Reading a nanobody's contacts on a tetratricopeptide repeat protein

The most distinctive feature of this site is a tryptophan on the target, a broad aromatic surface set among helices, with an acidic residue close by. The target is a tetratricopeptide repeat protein from Rhodobacterales, and the binder is a nanobody. Tetratricopeptide repeats are helical motifs that often mediate contacts between proteins. Every structure and every binding effect described here is computed, not measured.

Target sequence: MVSLIVAAFIYIPKYLDEEQRARDNSKGCKQYREFLQTAENWNKLGDTDQAKGVYNIAIDLFRKGKCTRIH

Starting nanobody: QVQLVETGGGSVQAGDSLTLSCAASERTSSFKFIGWYRQVPGKEREPVAALRIGNGKANYADSVEGRFTISRDNAKNTMYLRMSSLKPEDTAVYYCAAFRIDSSGNPHLYWGQGTQVTVSS

The two are predicted to dock like this:
Amino acid sequence: MVSLIVAAFIYIPKYLDEEQRARDNSKGCKQYREFLQTAENWNKLGDTDQAKGVYNIAIDLFRKGKCTRIH
Amino acid sequence: QVQLVETGGGSVQAGDSLTLSCAASERTSSFKFIGWYRQVPGKEREPVAALRIGNGKANYADSVEGRFTISRDNAKNTMYLRMSSLKPEDTAVYYCAAFRIDSSGNPHLYWGQGTQVTVSS
Repeated sequence: MVSLIVAAFIYIPKYLDEEQRARDNSKGCKQYREFLQTAENWNKLGDTDQAKGVYNIAIDLFRKGKCTRIH
Repeated sequence: QVQLVETGGGSVQAGDSLTLSCAASERTSSFKFIGWYRQVPGKEREPVAALRIGNGKANYADSVEGRFTISRDNAKNTMYLRMSSLKPEDTAVYYCAAFRIDSSGNPHLYWGQGTQVTVSS
């Protein structure tokens, strides 16, 4: 009983962290970060309407990729 | 897969002009926007200029506005960055980029390999 509970406290958080890192390193989540930067670059160039359009693409990629790391 | 290849980089003196070219493996009219970016070692890549293909609107970073011009020639599958009144702070690796959404609705952002521009005082 106790050793199963201790094992759960050790292994479940480590497993979840490794799974989150694997998702965040996927092609889709790398593409999300690239489009996020692209949207920010349009803001720097002063075209906020285009920036908004590219942000929407990035948000969709984040959700489809089940990403966890915003930056 | 779209390929982008930059040419025209080199070493010039302050006050000189230089035109960069970016040859695409497809017509430029197939993109939604095209752009030029630059990167100094140790710094983040920054936007320089971008062109919306659909309406022809160009946008520039404040540091280059009035000195740089983005353009394209669809017949040659090529985009350009004409740089005039060059300053030492324009020294960087310049990258071209192109964006489109394919027939399946998937977004694609393509990058060239970069070309070095060095401006001496």

Binder residues are numbered straight along the chain, not by an antibody scheme. In the starting model, the target's tryptophan is W42, and the binder's F33 (CDR1) and A50 (CDR2) lie against it. F33 also touches the target's T38 and Q50. Next door, the binder's R52 (CDR2) forms a salt bridge with the target's D47 and rests on Q50, while the side chain of N59 hydrogen-bonds to the backbone of L45. CDR3 covers a greasier patch: F99 and P107 sit on the target's F35 and I57, L109 touches E34 and F35, and P107's backbone hydrogen-bonds to Q31. Three framework residues join in: Y37 on N41, P47 on N41, K44 and L45, and W111 through a hydrogen bond to E34.

Each design below is compared with the parent, meaning the best design so far. The first parent is the starting nanobody.

1. With respect to the target, does the F33W, R52I variant of the binder bind more tightly than the parent? No; predicted binding is much weaker, and the parent stays. F33 touches T38, W42 and Q50, and R52 pairs with D47. The variant has no reliable modelled placement, so its new contacts can't be read. Isoleucine has no charge to offer D47, which probably hurts, but the two edits are not separated here.

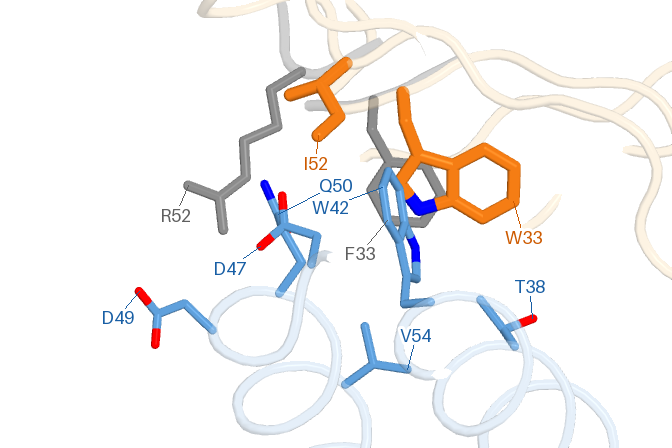
F33W and R52I beside the target's T38, W42, D47, D49, Q50 and V54, with the old side chains in gray, the new ones in orange and the target's residues in blue. Dashes in these pictures mark polar contacts in a single prediction; the text goes by what most predictions agree on, which may be fewer bonds.

2. How is the thermodynamic favourability of binding affected by K57R together with H108R? It goes down by a large margin, according to the prediction, so the parent is unchanged. K57, in CDR2, has no lasting contact with the target, and H108, in CDR3, only grazes F35. Arginine at 108 puts a long, charged side chain near an aromatic residue, a plausible source of trouble, though the pair leaves the blame open.

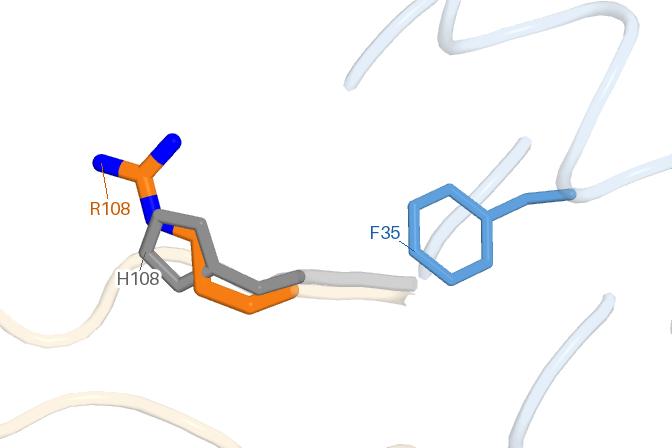
H108R near the target's F35.

3. Gain, loss or no change from F33P and R52P? A large loss, as predicted, and the parent carries on. The two edits remove the aromatic ring that sits against W42 and the positive charge that faces D47. Proline supplies neither, which likely explains much of the drop, though how much belongs to each position is unknown.

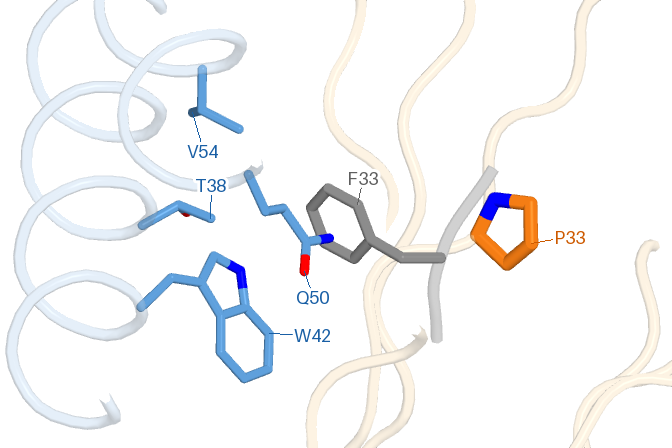
F33P with the target's T38, W42, Q50 and V54.

4. In the computational model, does the pair F33L and F99W tighten or loosen the complex with the target? It loosens the complex considerably, and the parent is kept. F33 meets W42 from CDR1, while F99 meets F35 and I57 from CDR3. Leucine is greasy but has no ring; tryptophan has a ring system but is larger than phenylalanine. Either mismatch could matter, and this design can't say which does.

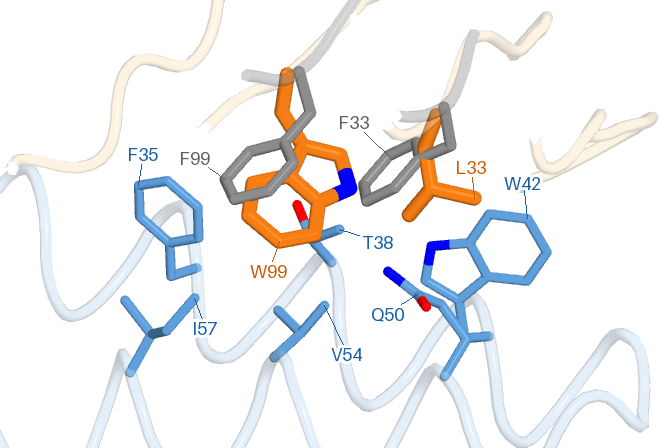
F33L and F99W with the target's F35, T38, W42, Q50, V54 and I57.

5. True or false: R52L strengthens binding to the target. False; predicted binding gets much weaker, and the parent holds its place. This edit stands alone, so the effect belongs to position 52. The parent's arginine makes a salt bridge with D47 and lies on Q50. Leucine can still offer greasy bulk but cannot pair with an acid, so the lost charge is the likeliest reason.

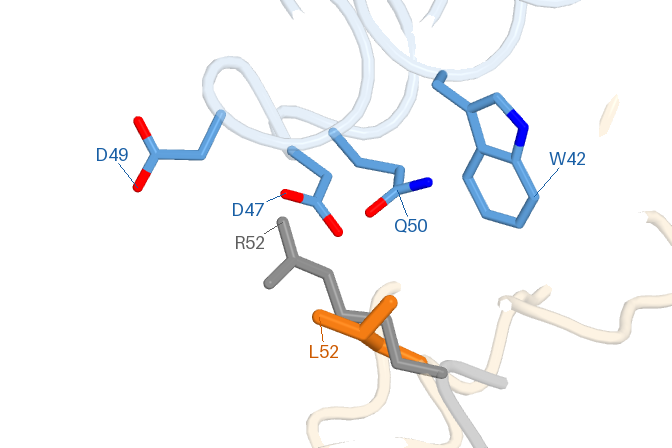
R52L with the target's W42, D47, D49 and Q50.

6. Should F33Y combined with P107Y be avoided? Yes, predicted binding drops, though less severely than the heaviest losses, and the parent remains. Tyrosine at 33 keeps an aromatic ring and adds a hydroxyl. At 107, a compact proline that rests on F35 and I57, and whose backbone bonds to Q31, gives way to a bulkier, more polar side chain. That second swap may be the costlier one, but the contacts don't settle it.

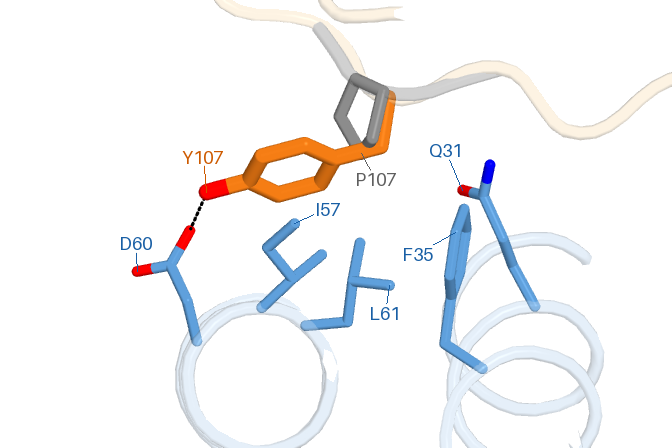
P107Y with the target's Q31, F35, I57, D60 and L61.

7. With respect to the target, does the F33D, R52N variant of the binder bind more tightly than the parent? No; binding is predicted to be weaker, so nothing is carried forward. Aspartate puts a negative charge where a greasy ring faced W42, and asparagine takes away the positive charge opposite D47. Both changes run against the local chemistry, which plausibly accounts for the loss, without showing how it divides.

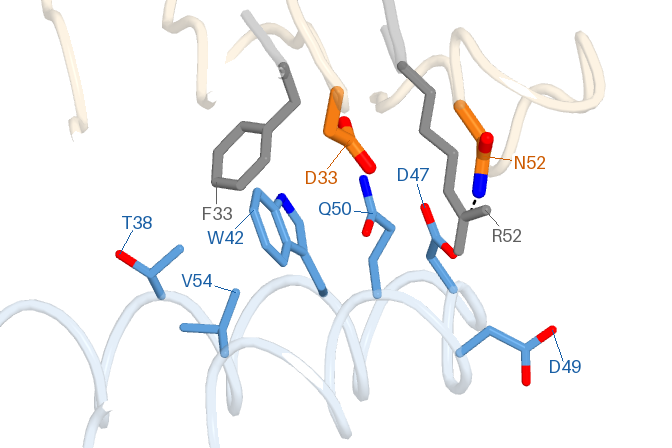
F33D and R52N with the target's T38, W42, D47, D49, Q50 and V54.

8. How is the thermodynamic favourability of binding affected by F33M? It goes down, by prediction, and the parent stands. Here position 33 changes by itself. Methionine is a fair size and still hydrophobic, yet it isn't an adequate substitute for the phenylalanine that touches T38, W42 and Q50. What it lacks is an aromatic ring, so the ring itself probably matters beside the target's tryptophan.

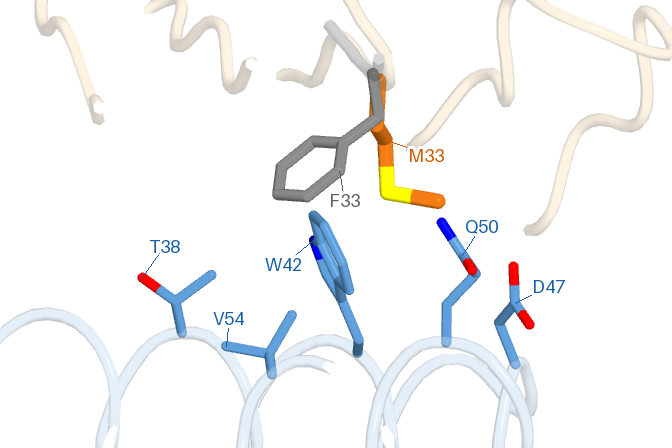
F33M with the target's T38, W42, D47, Q50 and V54.

9. Gain, loss or no change from F99Y? A large loss in predicted binding, and the parent continues. The edit is a single one and chemically small: the ring stays and a hydroxyl is added. In the parent, F99 lies against the target's F35 and I57, both hydrophobic. A polar group is probably unwelcome in such greasy company, although the variant's own placement is too uncertain to show it directly.

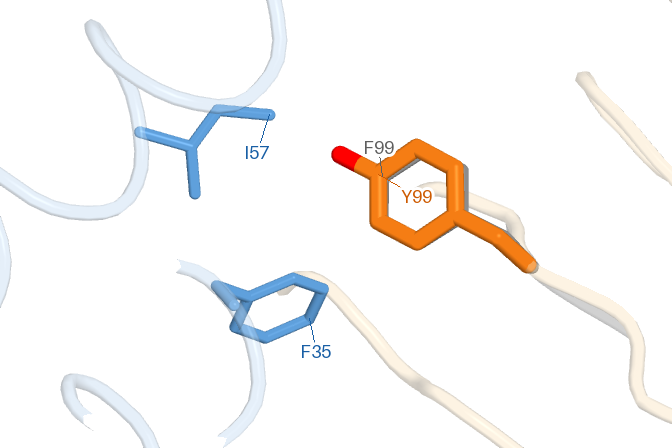
F99Y with the target's F35 and I57.

10. In the computational model, does F99A tighten or loosen the complex with the target? It loosens the complex sharply, leaving the parent in place. Alanine is hydrophobic, like phenylalanine, but far smaller. The contact with F35 and I57 depends on a side chain large enough to cover them, so the missing bulk is the natural suspect. Again, only this one position changes.

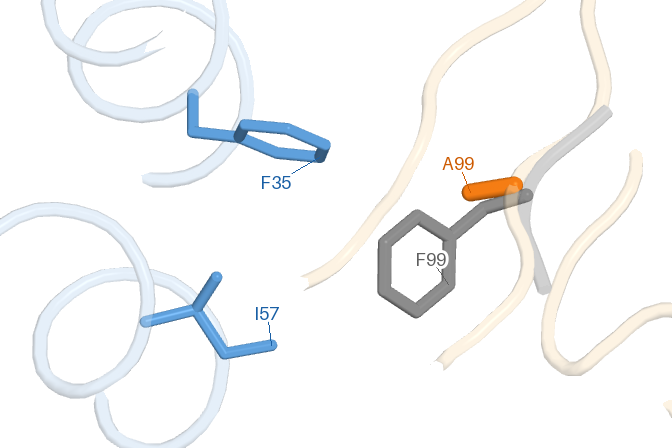
F99A laid onto the earlier design's pose, with the target's F35 and I57.

11. True or false: N55T strengthens binding to the target. True, predicted binding improves, and N55T becomes part of the parent. Position 55 is in CDR2, but neither the old asparagine nor the new threonine holds a steady contact with the target. The contacts therefore don't explain the gain. An indirect effect within the binder is possible, but nothing here demonstrates one.

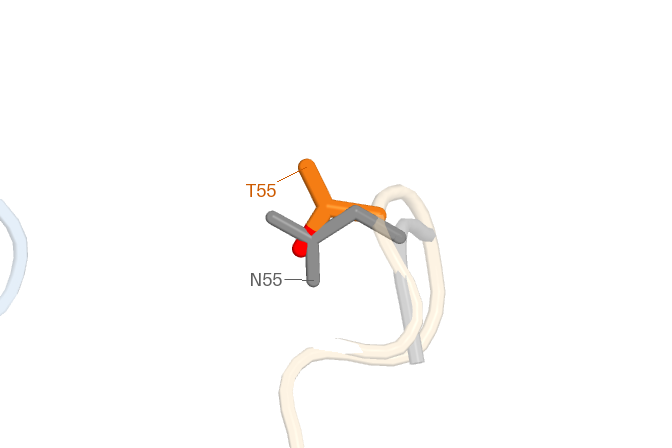
N55T in CDR2, with no target residue close enough to be drawn.

12. Should F33W paired with H108N be avoided? No, it boosts predicted binding, and both edits join N55T in the parent. W33 keeps F33's contacts with T38 and W42, so one aromatic side chain stands in for another. N108 grazes F35 just as H108 did. Elsewhere, P107 picks up a contact with the target's L61, which may help. The separate contributions of the two edits remain unknown.

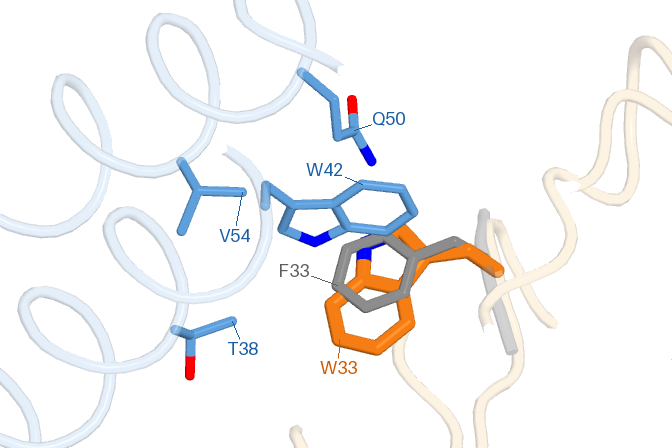
F33W with the target's T38, W42, Q50 and V54.

13. With respect to the target, does the K32G, W33F variant of the binder bind more tightly than the parent? Yes, it is predicted to bind more tightly, and the parent now carries G32, F33, T55 and N108. W33F restores the original phenylalanine, which keeps the contacts with T38 and W42. Neither K32 nor G32, in CDR1, touches the target steadily. With the listed contacts unchanged, the source of the gain is unclear.

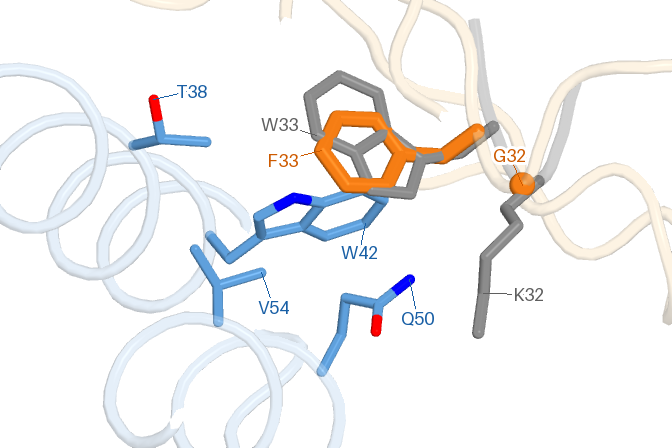
K32G and W33F with the target's T38, W42, Q50 and V54.

14. How is the thermodynamic favourability of binding affected by A50I plus R52K? It goes down steeply in the prediction, so the parent is retained. Lysine keeps the positive charge that D47 calls for, yet the design still fails to improve. Isoleucine, meanwhile, is much bulkier than the small alanine that sits against W42, and crowding there is a reasonable guess. The pairing hides whether lysine alone would be tolerated.

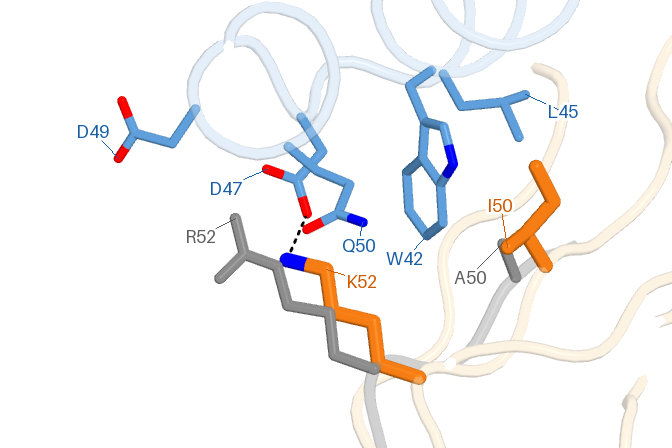
A50I and R52K with the target's W42, L45, D47, D49 and Q50.

15. Gain, loss or no change from F99V and L109Y? A large predicted loss; the parent is untouched. F99 rests on F35 and I57, and L109 on E34 and F35, so both edits fall on the same greasy patch. Valine is smaller and has no ring, while tyrosine brings bulk and a hydroxyl. Either could disturb the fit, and the design doesn't distinguish them.

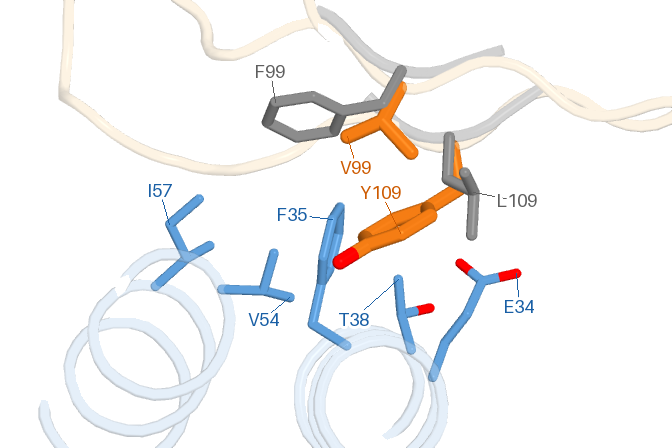
F99V and L109Y laid onto the earlier design's pose, with the target's E34, F35, T38, V54 and I57.

16. In the computational model, does F33L with R52D tighten or loosen the complex with the target? It loosens the complex by a wide margin, and the parent survives. Aspartate at 52 swaps a positive charge for a negative one, facing the target's own negative D47. Repulsion is the likely consequence. Leucine also gives up the ring near W42, so the loss can't be pinned on charge alone.

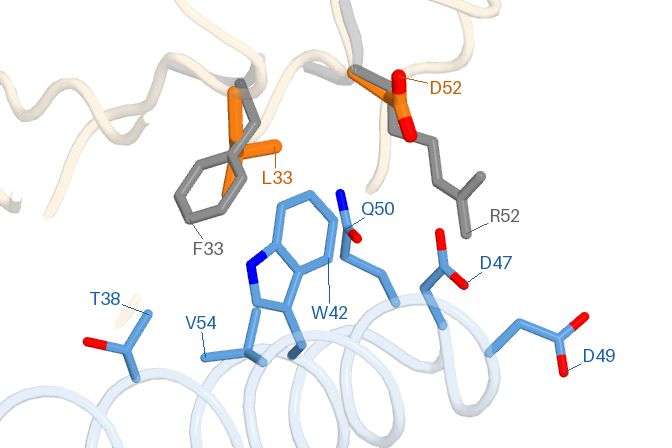
F33L and R52D laid onto the earlier design's pose, with the target's T38, W42, D47, D49, Q50 and V54.

17. True or false: F33H, together with N108G, strengthens binding to the target. False; predicted binding gets far weaker, and the parent stays put. Histidine is aromatic, but smaller and more polar than phenylalanine, which may suit T38 and W42 less well. At 108, glycine removes a side chain that only grazed F35. The first change looks the more consequential, but that remains an inference.

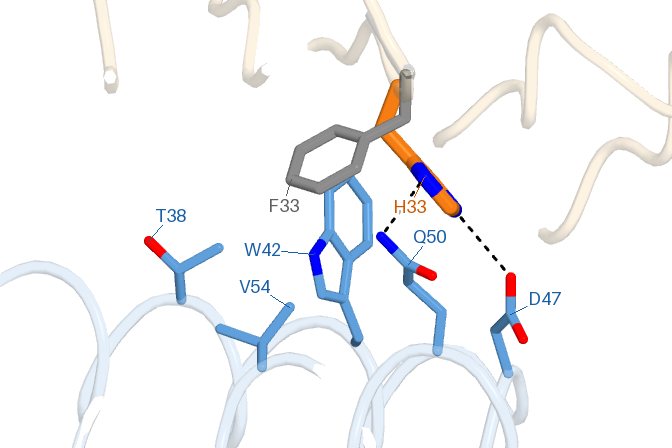
F33H with the target's T38, W42, D47, Q50 and V54.

18. Should R52N alongside I101H be avoided? Yes, predicted binding drops heavily, and the parent is kept. Asparagine is polar but uncharged, so it can't replace R52's salt bridge with D47, the probable main cost. I101, in CDR3, makes only a marginal contact with I57, and histidine is a more polar neighbor for that residue. The share owed to each edit is unresolved.

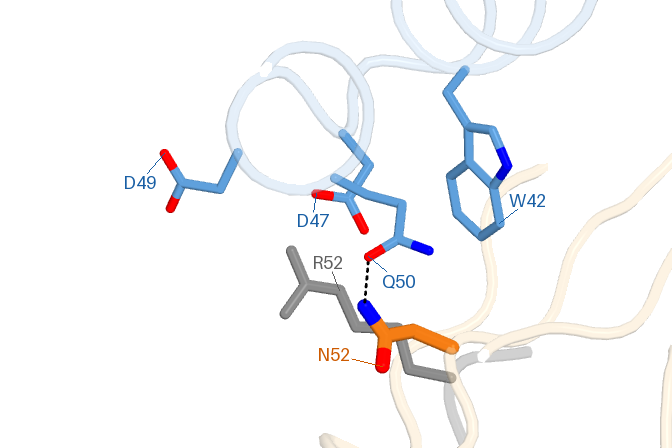
R52N with the target's W42, D47, D49 and Q50.

19. With respect to the target, does the F99L, I101M variant of the binder bind more tightly than the parent? No; binding is predicted to be much weaker, so the parent does not change. Leucine at 99 is still hydrophobic, but it lacks the ring that F99 lays against F35 and I57, which may be why it falls short. Methionine at 101 is a milder change at a marginal contact, though its effect isn't isolated.

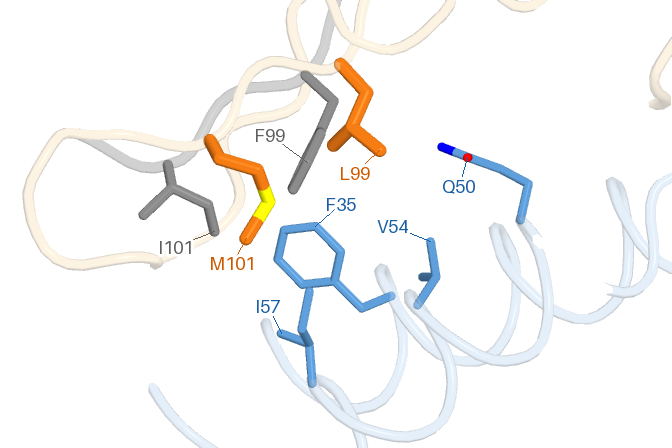
F99L and I101M with the target's F35, Q50, V54 and I57.

The best design overall is therefore the parent left standing: the starting nanobody with K32G, N55T and H108N. It is predicted to bind far better than the start, although confidence in its modelled interface is only moderate.

Final nanobody: QVQLVETGGGSVQAGDSLTLSCAASERTSSFGFIGWYRQVPGKEREPVAALRIGTGKANYADSVEGRFTISRDNAKNTMYLRMSSLKPEDTAVYYCAAFRIDSSGNPNLYWGQGTQVTVSS

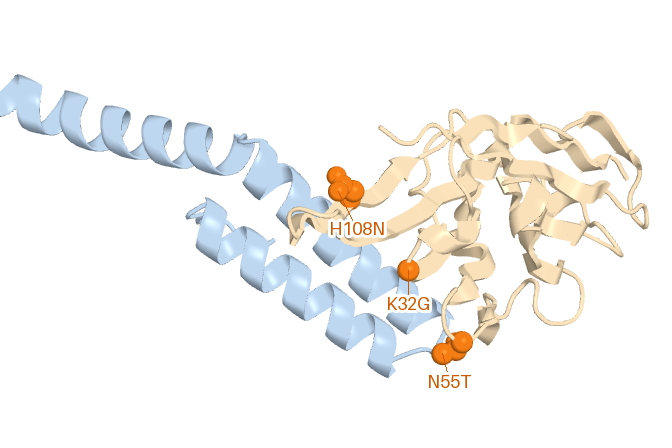
The whole final complex, with the target in pale blue, the binder in pale orange and the side chains that differ from the start as orange spheres.

What does this target want from a binder? The predictions favor an aromatic, mostly greasy side chain at position 33, against W42 and T38. Phenylalanine serves well and tryptophan appears in one improved design, while methionine fails alone. Tyrosine, histidine, leucine, proline and aspartate appear only in losing pairs, so the case against each is less certain.

At position 52, they favor arginine, opposite D47 and Q50. Leucine fails alone, and every other replacement loses in company, even lysine, which keeps the charge. At position 99, phenylalanine is the clear preference against F35 and I57: an added hydroxyl or a cut to alanine is costly by itself, and tryptophan, valine and leucine fare no better in pairs.

Around these three, the safer course is to keep a small residue at 50, beside W42, proline at 107 and leucine at 109, though each was changed only alongside another edit. N59, Y37, P47 and W111 also make contacts in the model, but they were never varied, so their importance is untested.

The predicted gains come from designs that leave those main contacts largely intact and change residues at their margins: 32, 55 and 108. Of these, only N55T is shown to help by itself, and the contacts don't say why. The predictions favor holding the aromatic and charged anchors fixed, avoiding polar groups on the greasy patch and negative charge near D47, and exploring the quieter positions around them.